Interviewer: How does a nanobody grip a site where charged arginines lie among aromatic, aliphatic and polar groups, spread over helices, strands and a loop? The target is a NIPSNAP domain-containing protein from the Terrabacteria group.

Target sequence: MYVIRRVYDVKPGSARKVASLMQQQGDAYTAAGQRSKVTIYFNGGTLPGDTNRVYMQWTDATIDSPYREGVPSVPEAAPFGAQMREHVISNRIEFFEMMIPEKMQAD

Starting nanobody: QLQLVESGGGLVQAGGSMRLSCAASGTISDDEVGWHRQAPGKQRELVAKILVGFTKYDDSVKGRFTISRDNTKNTVYLQMNSLKVEDTAVYYCAAYDPGFDEPDYWGQGTQVTVSS

Predicted starting complex, target first:
Amino acid sequence: MYVIRRVYDVKPGSARKVASLMQQQGDAYTAAGQRSKVTIYFNGGTLPGDTNRVYMQWTDATIDSPYREGVPSVPEAAPFGAQMREHVISNRIEFFEMMIPEKMQAD
Amino acid sequence: QLQLVESGGGLVQAGGSMRLSCAASGTISDDEVGWHRQAPGKQRELVAKILVGFTKYDDSVKGRFTISRDNTKNTVYLQMNSLKVEDTAVYYCAAYDPGFDEPDYWGQGTQVTVSS
């Protein structure tokens, strides 16, 4: 089981707007079966830590090519991505292993 | 705004090799980046793209062209081997937003001419 996270660095003052658009984008992906349920969270400068960041997180049993056969096209997500673009400075994707009982190490 | 600058194009004989470079003004290490080409009188077509370590190639270039990324230089490369006259085109670097099938950012292009 893996955790996948997209991280967006955004212009000051835009984090909530980007997060709102990302929630709609993520919901469109999930509704089409492109990915599991997404969780969106952000720091717009009101909390300690790295500010002006928005996160989209989901899980998958496998890490496979996004170019593989059977990945659905999700045109319903496109308008939200387009609106986000002017507020986003940069983005990255991060991959994590979820801690599960089968991964427990002795000693 | 992300800006993309291509370099490395020129004239090469058929059977030869050439490497194109795409330098970005911002961090592109995890962005989806690709190469497209437009031959005279034809529509622009995908050549290759890369996301993280995953790659996709057009069937016409598979086995001859290799897309790669150097994260330390913020640069994406297209190594073109066994070049054919039909590879003659303007080659464009492009970047994609997640969830789009079409590129969002384009470079100005670099001419590749393959002579017989």

Designer: Every structure and outcome here comes from computation rather than experiment. Numbering runs sequentially along each chain, without an antibody scheme. Mutations are always in the binder, and each design is compared with the parent sequence, the best so far.

Interviewer: What does Asp31→Asn do in CDR1?

Designer: It gives a predicted loss. Asp31 hydrogen-bonds to the target's Asn91, whereas the mutant cannot be placed reliably. Asparagine keeps the size but drops the charge, so the carboxylate may matter in this setting.

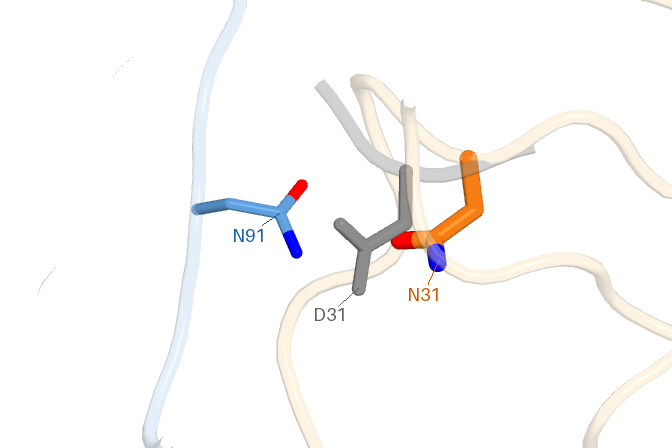
Asp31→Asn beside target Asn91, with the old side chain gray, the new one orange and the target blue. The close-ups each come from a single predicted structure, whose polar contacts are dashed; the text counts only contacts that most of the models share.

Interviewer: And Asp30→Asn + Asp31→Phe + Leu51→Phe?

Designer: Predicted binding is about unchanged. In a shifted pose, Asn30 still touches target Arg92 and bonds to the Asn91 backbone, while Phe31 has no stable partner. In CDR2, Phe51 rests on target Pro66 and Ile93, where leucine made only glancing contacts. These changes may offset one another, and the parent sequence stays.

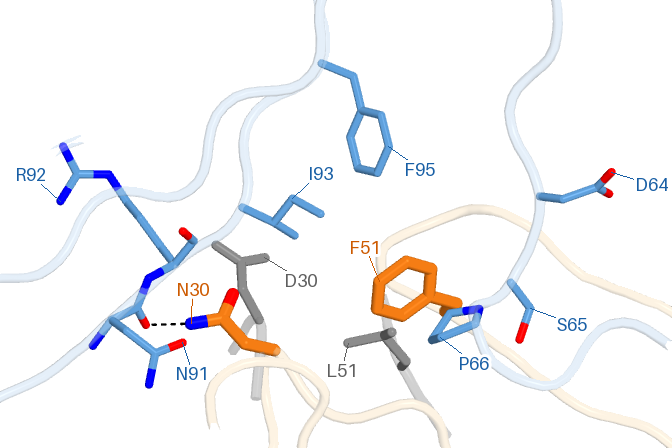
Asp30→Asn and Leu51→Phe, with target Pro66, Asn91, Arg92 and Ile93.

Interviewer: What about Asp31→His + Asp97→Trp?

Designer: A loss is predicted, with no dependable pose. Asp31 bonded to target Asn91, and Asp97 in CDR3 formed a salt bridge with target Arg85. Both acids give way to bulkier rings, so either mutation could be responsible.

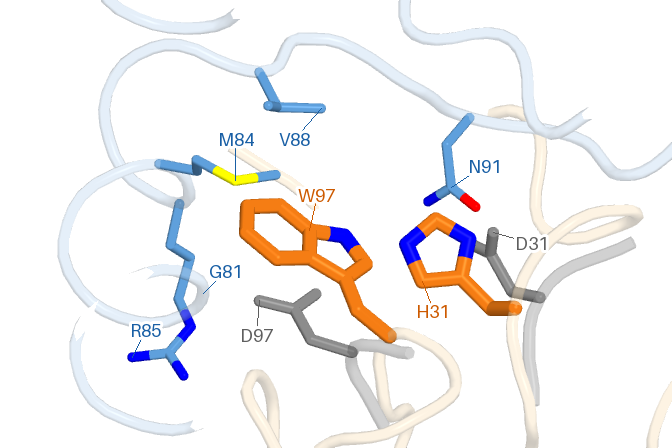
Asp31→His and Asp97→Trp laid onto the earlier pose, near target Arg85 and Asn91.

Interviewer: How does Asp30→Asn fare alone?

Designer: It brings a predicted gain and enters the parent sequence. Asp30 lay against target Arg92, while Asn30 hydrogen-bonds to target Asn91, perhaps helped by an amide's ability to donate as well as accept. Binder Asp31 takes over the Arg92 contact, although the backbone of binder Pro98 loses its bond to target Tyr29.

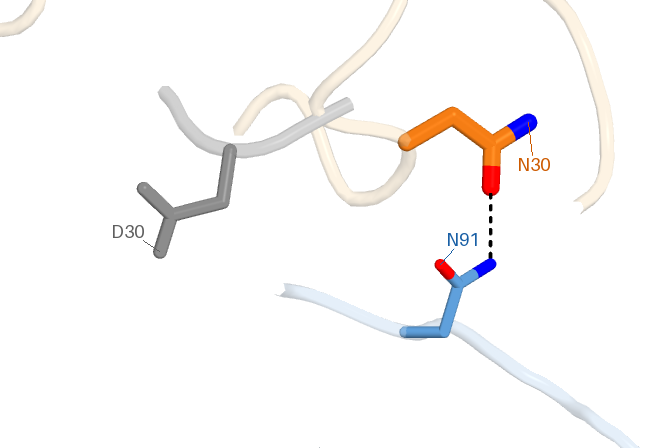
Asp30→Asn near target Asn91, with the old binder laid onto the new pose.

Interviewer: Suppose Asp31→Phe is added to that.

Designer: The result is a predicted loss. Here Asp31 forms a salt bridge with target Arg6, touches Arg92 and Ile93, and bonds to the Ile93 backbone. Phenylalanine's ring cannot supply those polar interactions, and no reliable pose emerges. The earlier triple mutant tolerated it, so its cost seems to depend on context, possibly on Phe51.

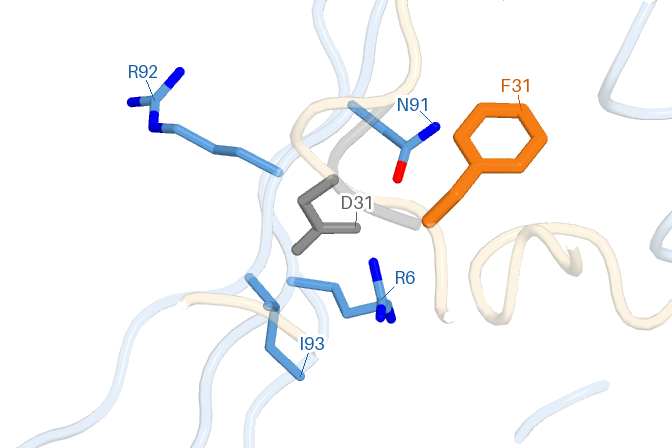
Asp31→Phe, with target Arg6, Asn91, Arg92 and Ile93.

Interviewer: What happens with Glu32→Asp + Lys56→His + Pro98→Gly?

Designer: This is a predicted loss, and the binder's placement is uncertain. Glu32 and Lys56 both met Tyr67 in the target's loop, while Pro98 lay against its strand residues Arg6, Tyr8 and Asn91. Shorter reach or a floppier CDR3 might explain it.

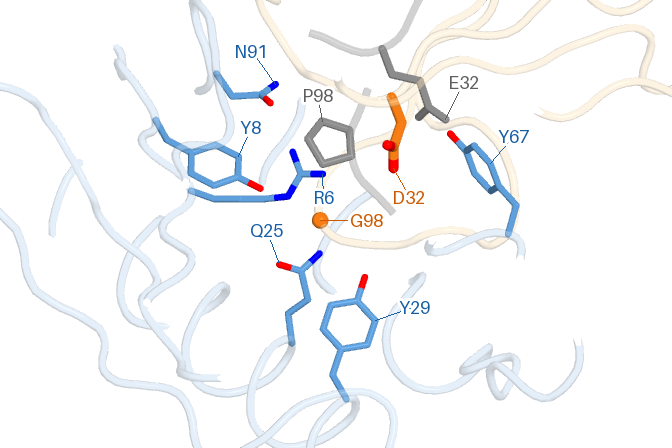
Pro98→Gly and Glu32→Asp, with target Arg6, Tyr8, Tyr67 and Asn91.

Interviewer: And Val52→Leu + Glu102→Asp + Pro103→Lys?

Designer: A large predicted gain makes this the parent sequence. Valine touched target Phe95, and the longer leucine reaches Ile93 too. Positions 102 and 103 had no lasting contacts, but Asp102 now sits against the target helix at Gly81 and Ala82 and forms a salt bridge with Arg85. Lys103 also lies along that arginine, despite their like charges.

The pose shifts, bringing the binder's Gly99 backbone into hydrogen bonds with target Tyr8 and Gln25, and binder Phe100 onto target Met84. Binder Asp31 gives up some strand contacts. No single mutation can take the credit.

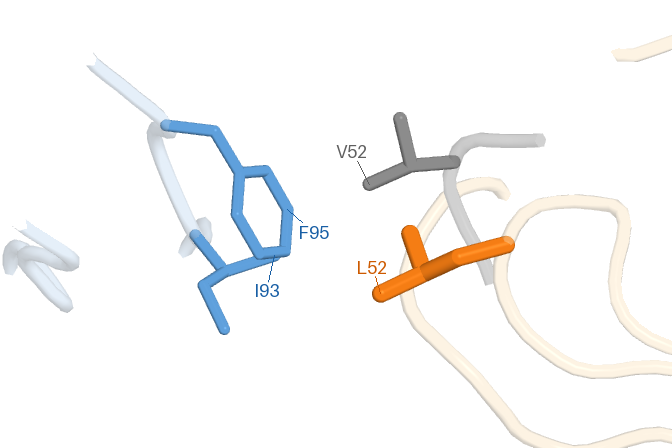
Val52→Leu, with target Ile93 and Phe95.

Interviewer: What does Pro98→Ser change?

Designer: It produces a predicted loss, even though serine hydrogen-bonds to target Arg6, where proline only grazed Arg6 and Tyr29. The contacts don't explain this. Proline's ring may help hold CDR3 in shape.

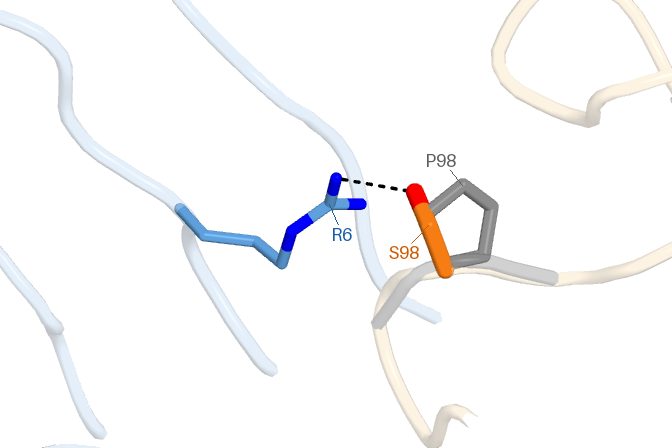
Pro98→Ser beside target Arg6.

Interviewer: How about Leu51→Phe + Asp97→Glu + Gly99→Gln?

Designer: The predicted loss is large, with no trustworthy pose. In the parent sequence, Leu51 touches target Pro66, Asp97 bonds to target Asn91, and Gly99 brings its backbone to target Tyr8 and Gln25. Every replacement is bigger, so crowding is plausible, though its source is unclear.

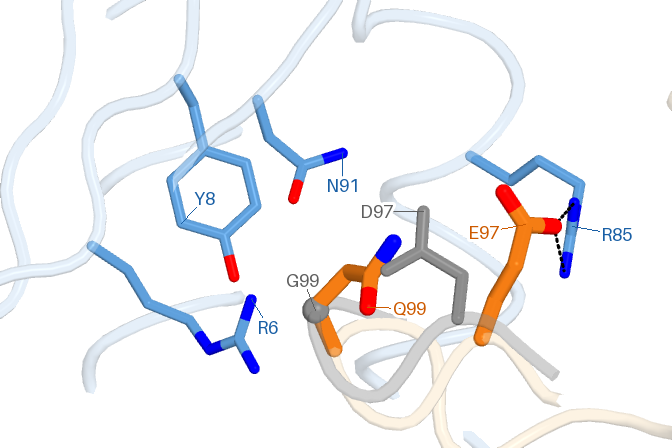
Gly99→Gln and Asp97→Glu, with target Arg6, Tyr8, Arg85 and Asn91.

Interviewer: What comes of Leu52→Ile + Tyr105→Asp?

Designer: A predicted loss. Isoleucine, branching closer to the backbone, loses leucine's hold on target Ile93 and Phe95. Tyr105 both leaned on and hydrogen-bonded to target Arg85, which the short aspartate hardly reaches despite its complementary charge. New salt bridges elsewhere, to target Arg68 and Glu69, apparently don't compensate.

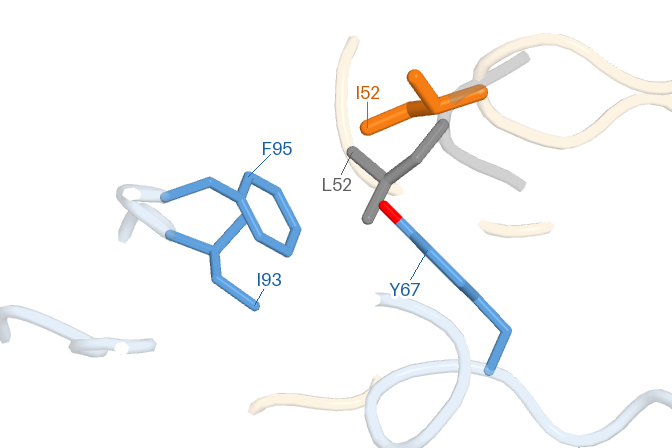
Leu52→Ile, with target Tyr67, Ile93 and Phe95.

Interviewer: And Asn30→Asp + Asp101→Gly?

Designer: Together they yield a predicted gain, and both are carried forward. Asn30 touched target Arg92, while the restored aspartate rests on Ile93 and bonds to its backbone. Gly101 gives up aspartate's hydrogen bond to target Tyr29, but neighbouring binder Asp102 gains packing against target Ala78 and Arg85. Glycine may let the loop settle against the helix, though neither mutation is isolated here.

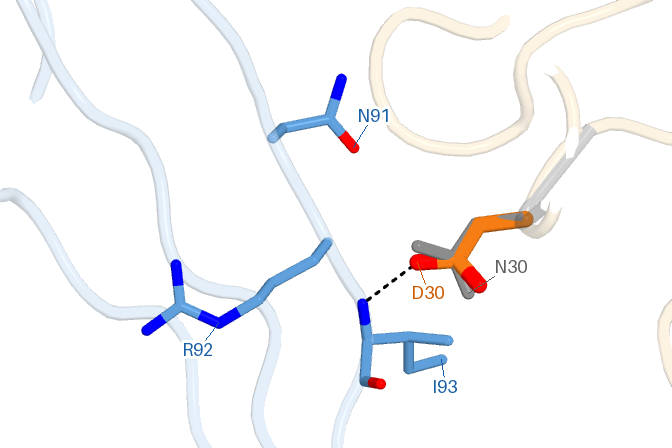
Asn30→Asp, with target Asn91, Arg92 and Ile93.

Interviewer: Where does Ile50→Tyr + Thr55→Glu + Asp97→Ser lead?

Designer: To a large predicted loss. Ile50 and Thr55 in CDR2 only brushed target Tyr67, and their replacements find no steady partner. Ser97 lacks aspartate's bond to target Asn91, and binder Leu52 slips off target Ile93. This design alone cannot apportion the blame.

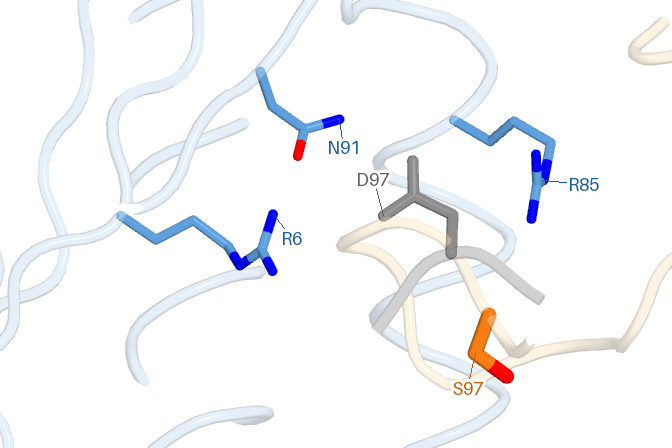
Asp97→Ser, with target Arg6, Arg85 and Asn91.

Interviewer: What about Ile50→Tyr by itself?

Designer: That is enough for a large predicted loss, with no reliable pose. Isoleucine's faint contact with target Tyr67 hardly accounts for it. Perhaps Ile50 supports CDR2 from within, in a space unsuited to tyrosine. Whether the other two mutations are harmless remains unknown.

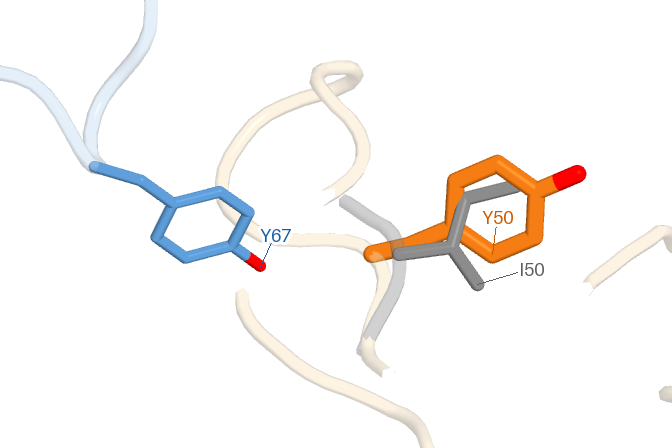
Ile50→Tyr laid onto the earlier pose, near target Tyr67.

Interviewer: How does Glu32→Ser + Pro98→Leu + Tyr105→Lys compare?

Designer: It shows a large predicted loss. Ser32 drops glutamate's bond to target Tyr67, and Lys105 loses tyrosine's hold on target Arg85, which may repel it. Leu98 meets target Tyr67 instead of skimming Arg6 and Tyr29 as proline did, and binder Asp30 leaves target Ile93. Several parts of the interface change at once.

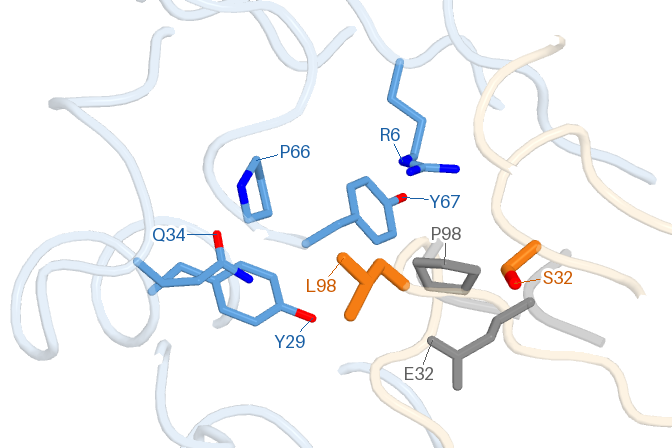
Pro98→Leu and Glu32→Ser, with target Arg6, Tyr29 and Tyr67.

Interviewer: And Thr55→Ile + Asp97→His?

Designer: The prediction is a loss. Position 55 stays at the fringe of target Tyr67 either way. Histidine does not keep Asp97's bond to target Asn91, and binder Asp102 loses packing against target Ala78 and Arg85. That points toward position 97 without proving it.

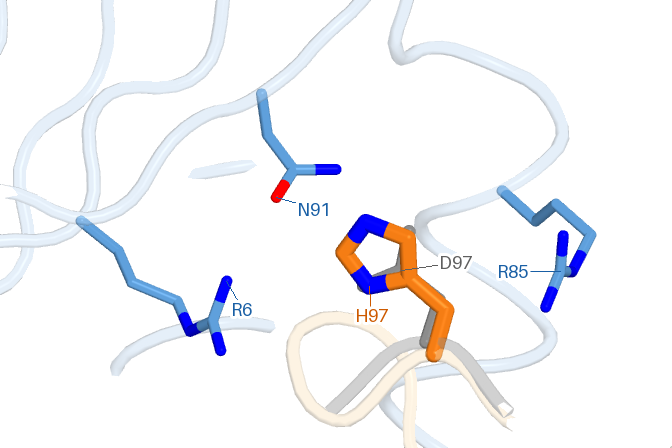
Asp97→His, with target Arg6, Arg85 and Asn91.

Interviewer: What does Glu32→Asp do on its own?

Designer: It causes a large predicted loss. Glutamate lies against target Tyr67 and hydrogen-bonds to it, while aspartate, a methylene shorter, scarcely makes contact. The pose shifts, with binder Lys49 leaving that tyrosine and binder Asp30 leaving target Ile93. Since the charge is unchanged, reach seems to be what matters.

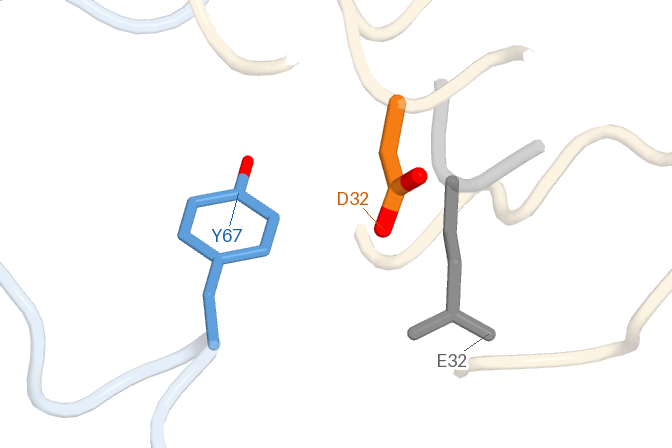
Glu32→Asp beside target Tyr67.

Interviewer: What about Phe54→Tyr + Gly99→Arg?

Designer: A large loss is predicted, in a different pose. Phe54 covered the target loop from Ile63 to Pro66, but Tyr54 lands at target Pro79 and Ala82. Position 99 trades its backbone bonds to target Tyr8 and Gln25 for bonds to Arg6 and Arg35. Either the added hydroxyl or arginine's bulk and charge could upset the parent's arrangement.

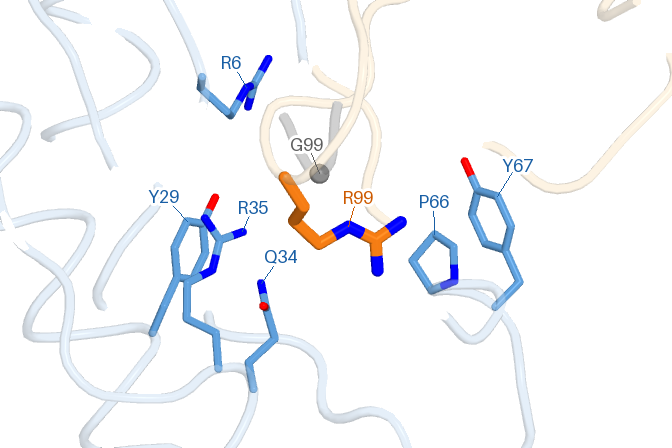
Gly99→Arg near target Arg6, Tyr29 and Arg35, with the old binder laid onto the new pose.

Interviewer: And Asp97→Glu + Pro98→Gly + Gly99→Ala?

Designer: These amount to a large predicted loss. Glu97 lacks aspartate's bond to target Asn91, Gly98 remains as marginal a contact as proline, and Ala99 loses the backbone bonds to target Tyr8 and Gln25. Binder Asp102 and Tyr105 also lose packing against target Arg85. Changing proline and glycine alters the conformations a backbone prefers, which may reshape CDR3.

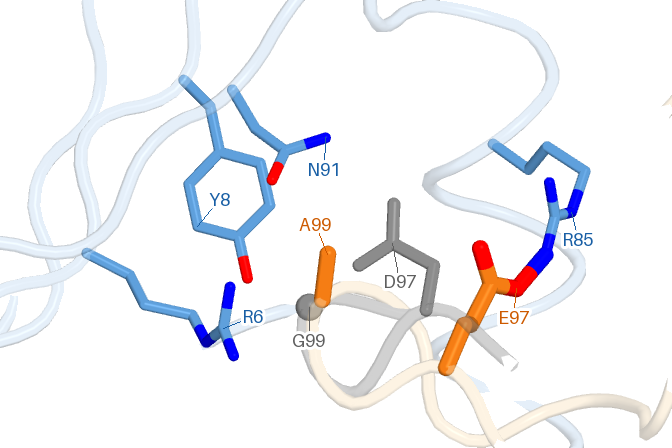
Gly99→Ala and Asp97→Glu, with target Arg6, Tyr8, Arg85 and Asn91.

Interviewer: Which design comes out best overall?

Designer: The one carrying Val52→Leu + Asp101→Gly + Glu102→Asp + Pro103→Lys, with position 30 back at its original aspartate. It shows a large predicted gain over the start, and its interface is modelled with confidence.

Final sequence: QLQLVESGGGLVQAGGSMRLSCAASGTISDDEVGWHRQAPGKQRELVAKILLGFTKYDDSVKGRFTISRDNTKNTVYLQMNSLKVEDTAVYYCAAYDPGFGDKDYWGQGTQVTVSS

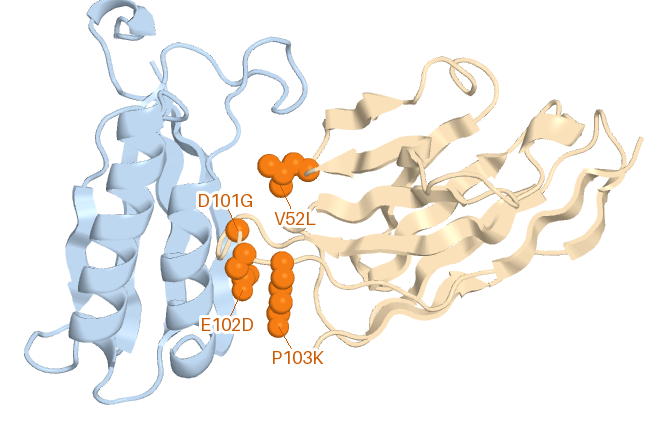
The whole final complex, with the target pale blue, the binder pale orange and side chains that differ from the start as orange spheres.

Interviewer: So what does this target want from a binder?

Designer: At the target's loop, the predictions favor a long acid at binder position 32 to reach Tyr67, accompanied by binder Lys49 and Lys56, with Phe54 covering the stretch just before that tyrosine. On the target's strands, they favor binder Leu52 against Ile93 and Phe95, and short acids at binder positions 30 and 97 to bond with the Ile93 backbone and Asn91. Asparagine at 30 was preferred in an earlier setting, so that choice may depend on the pose.

In CDR3, they favor Pro98 and Gly99, the latter offering its backbone to target Tyr8 and Gln25. Binder Phe100 and Asp102 lie along the target helix with glycine between them, and Asp102 and Tyr105 engage target Arg85. Several of these preferences rest on combined mutations.

The clearest things to avoid in the binder are shortening Glu32, putting tyrosine at 50 and replacing Pro98. Designs that enlarge Gly99 or replace Asp97 or Tyr105 also show predicted losses, though always alongside other mutations, and replacing Asp31 alone is unfavorable in the early designs. The predictions favor keeping residues that seem to shape the loops, even where they hardly meet the target.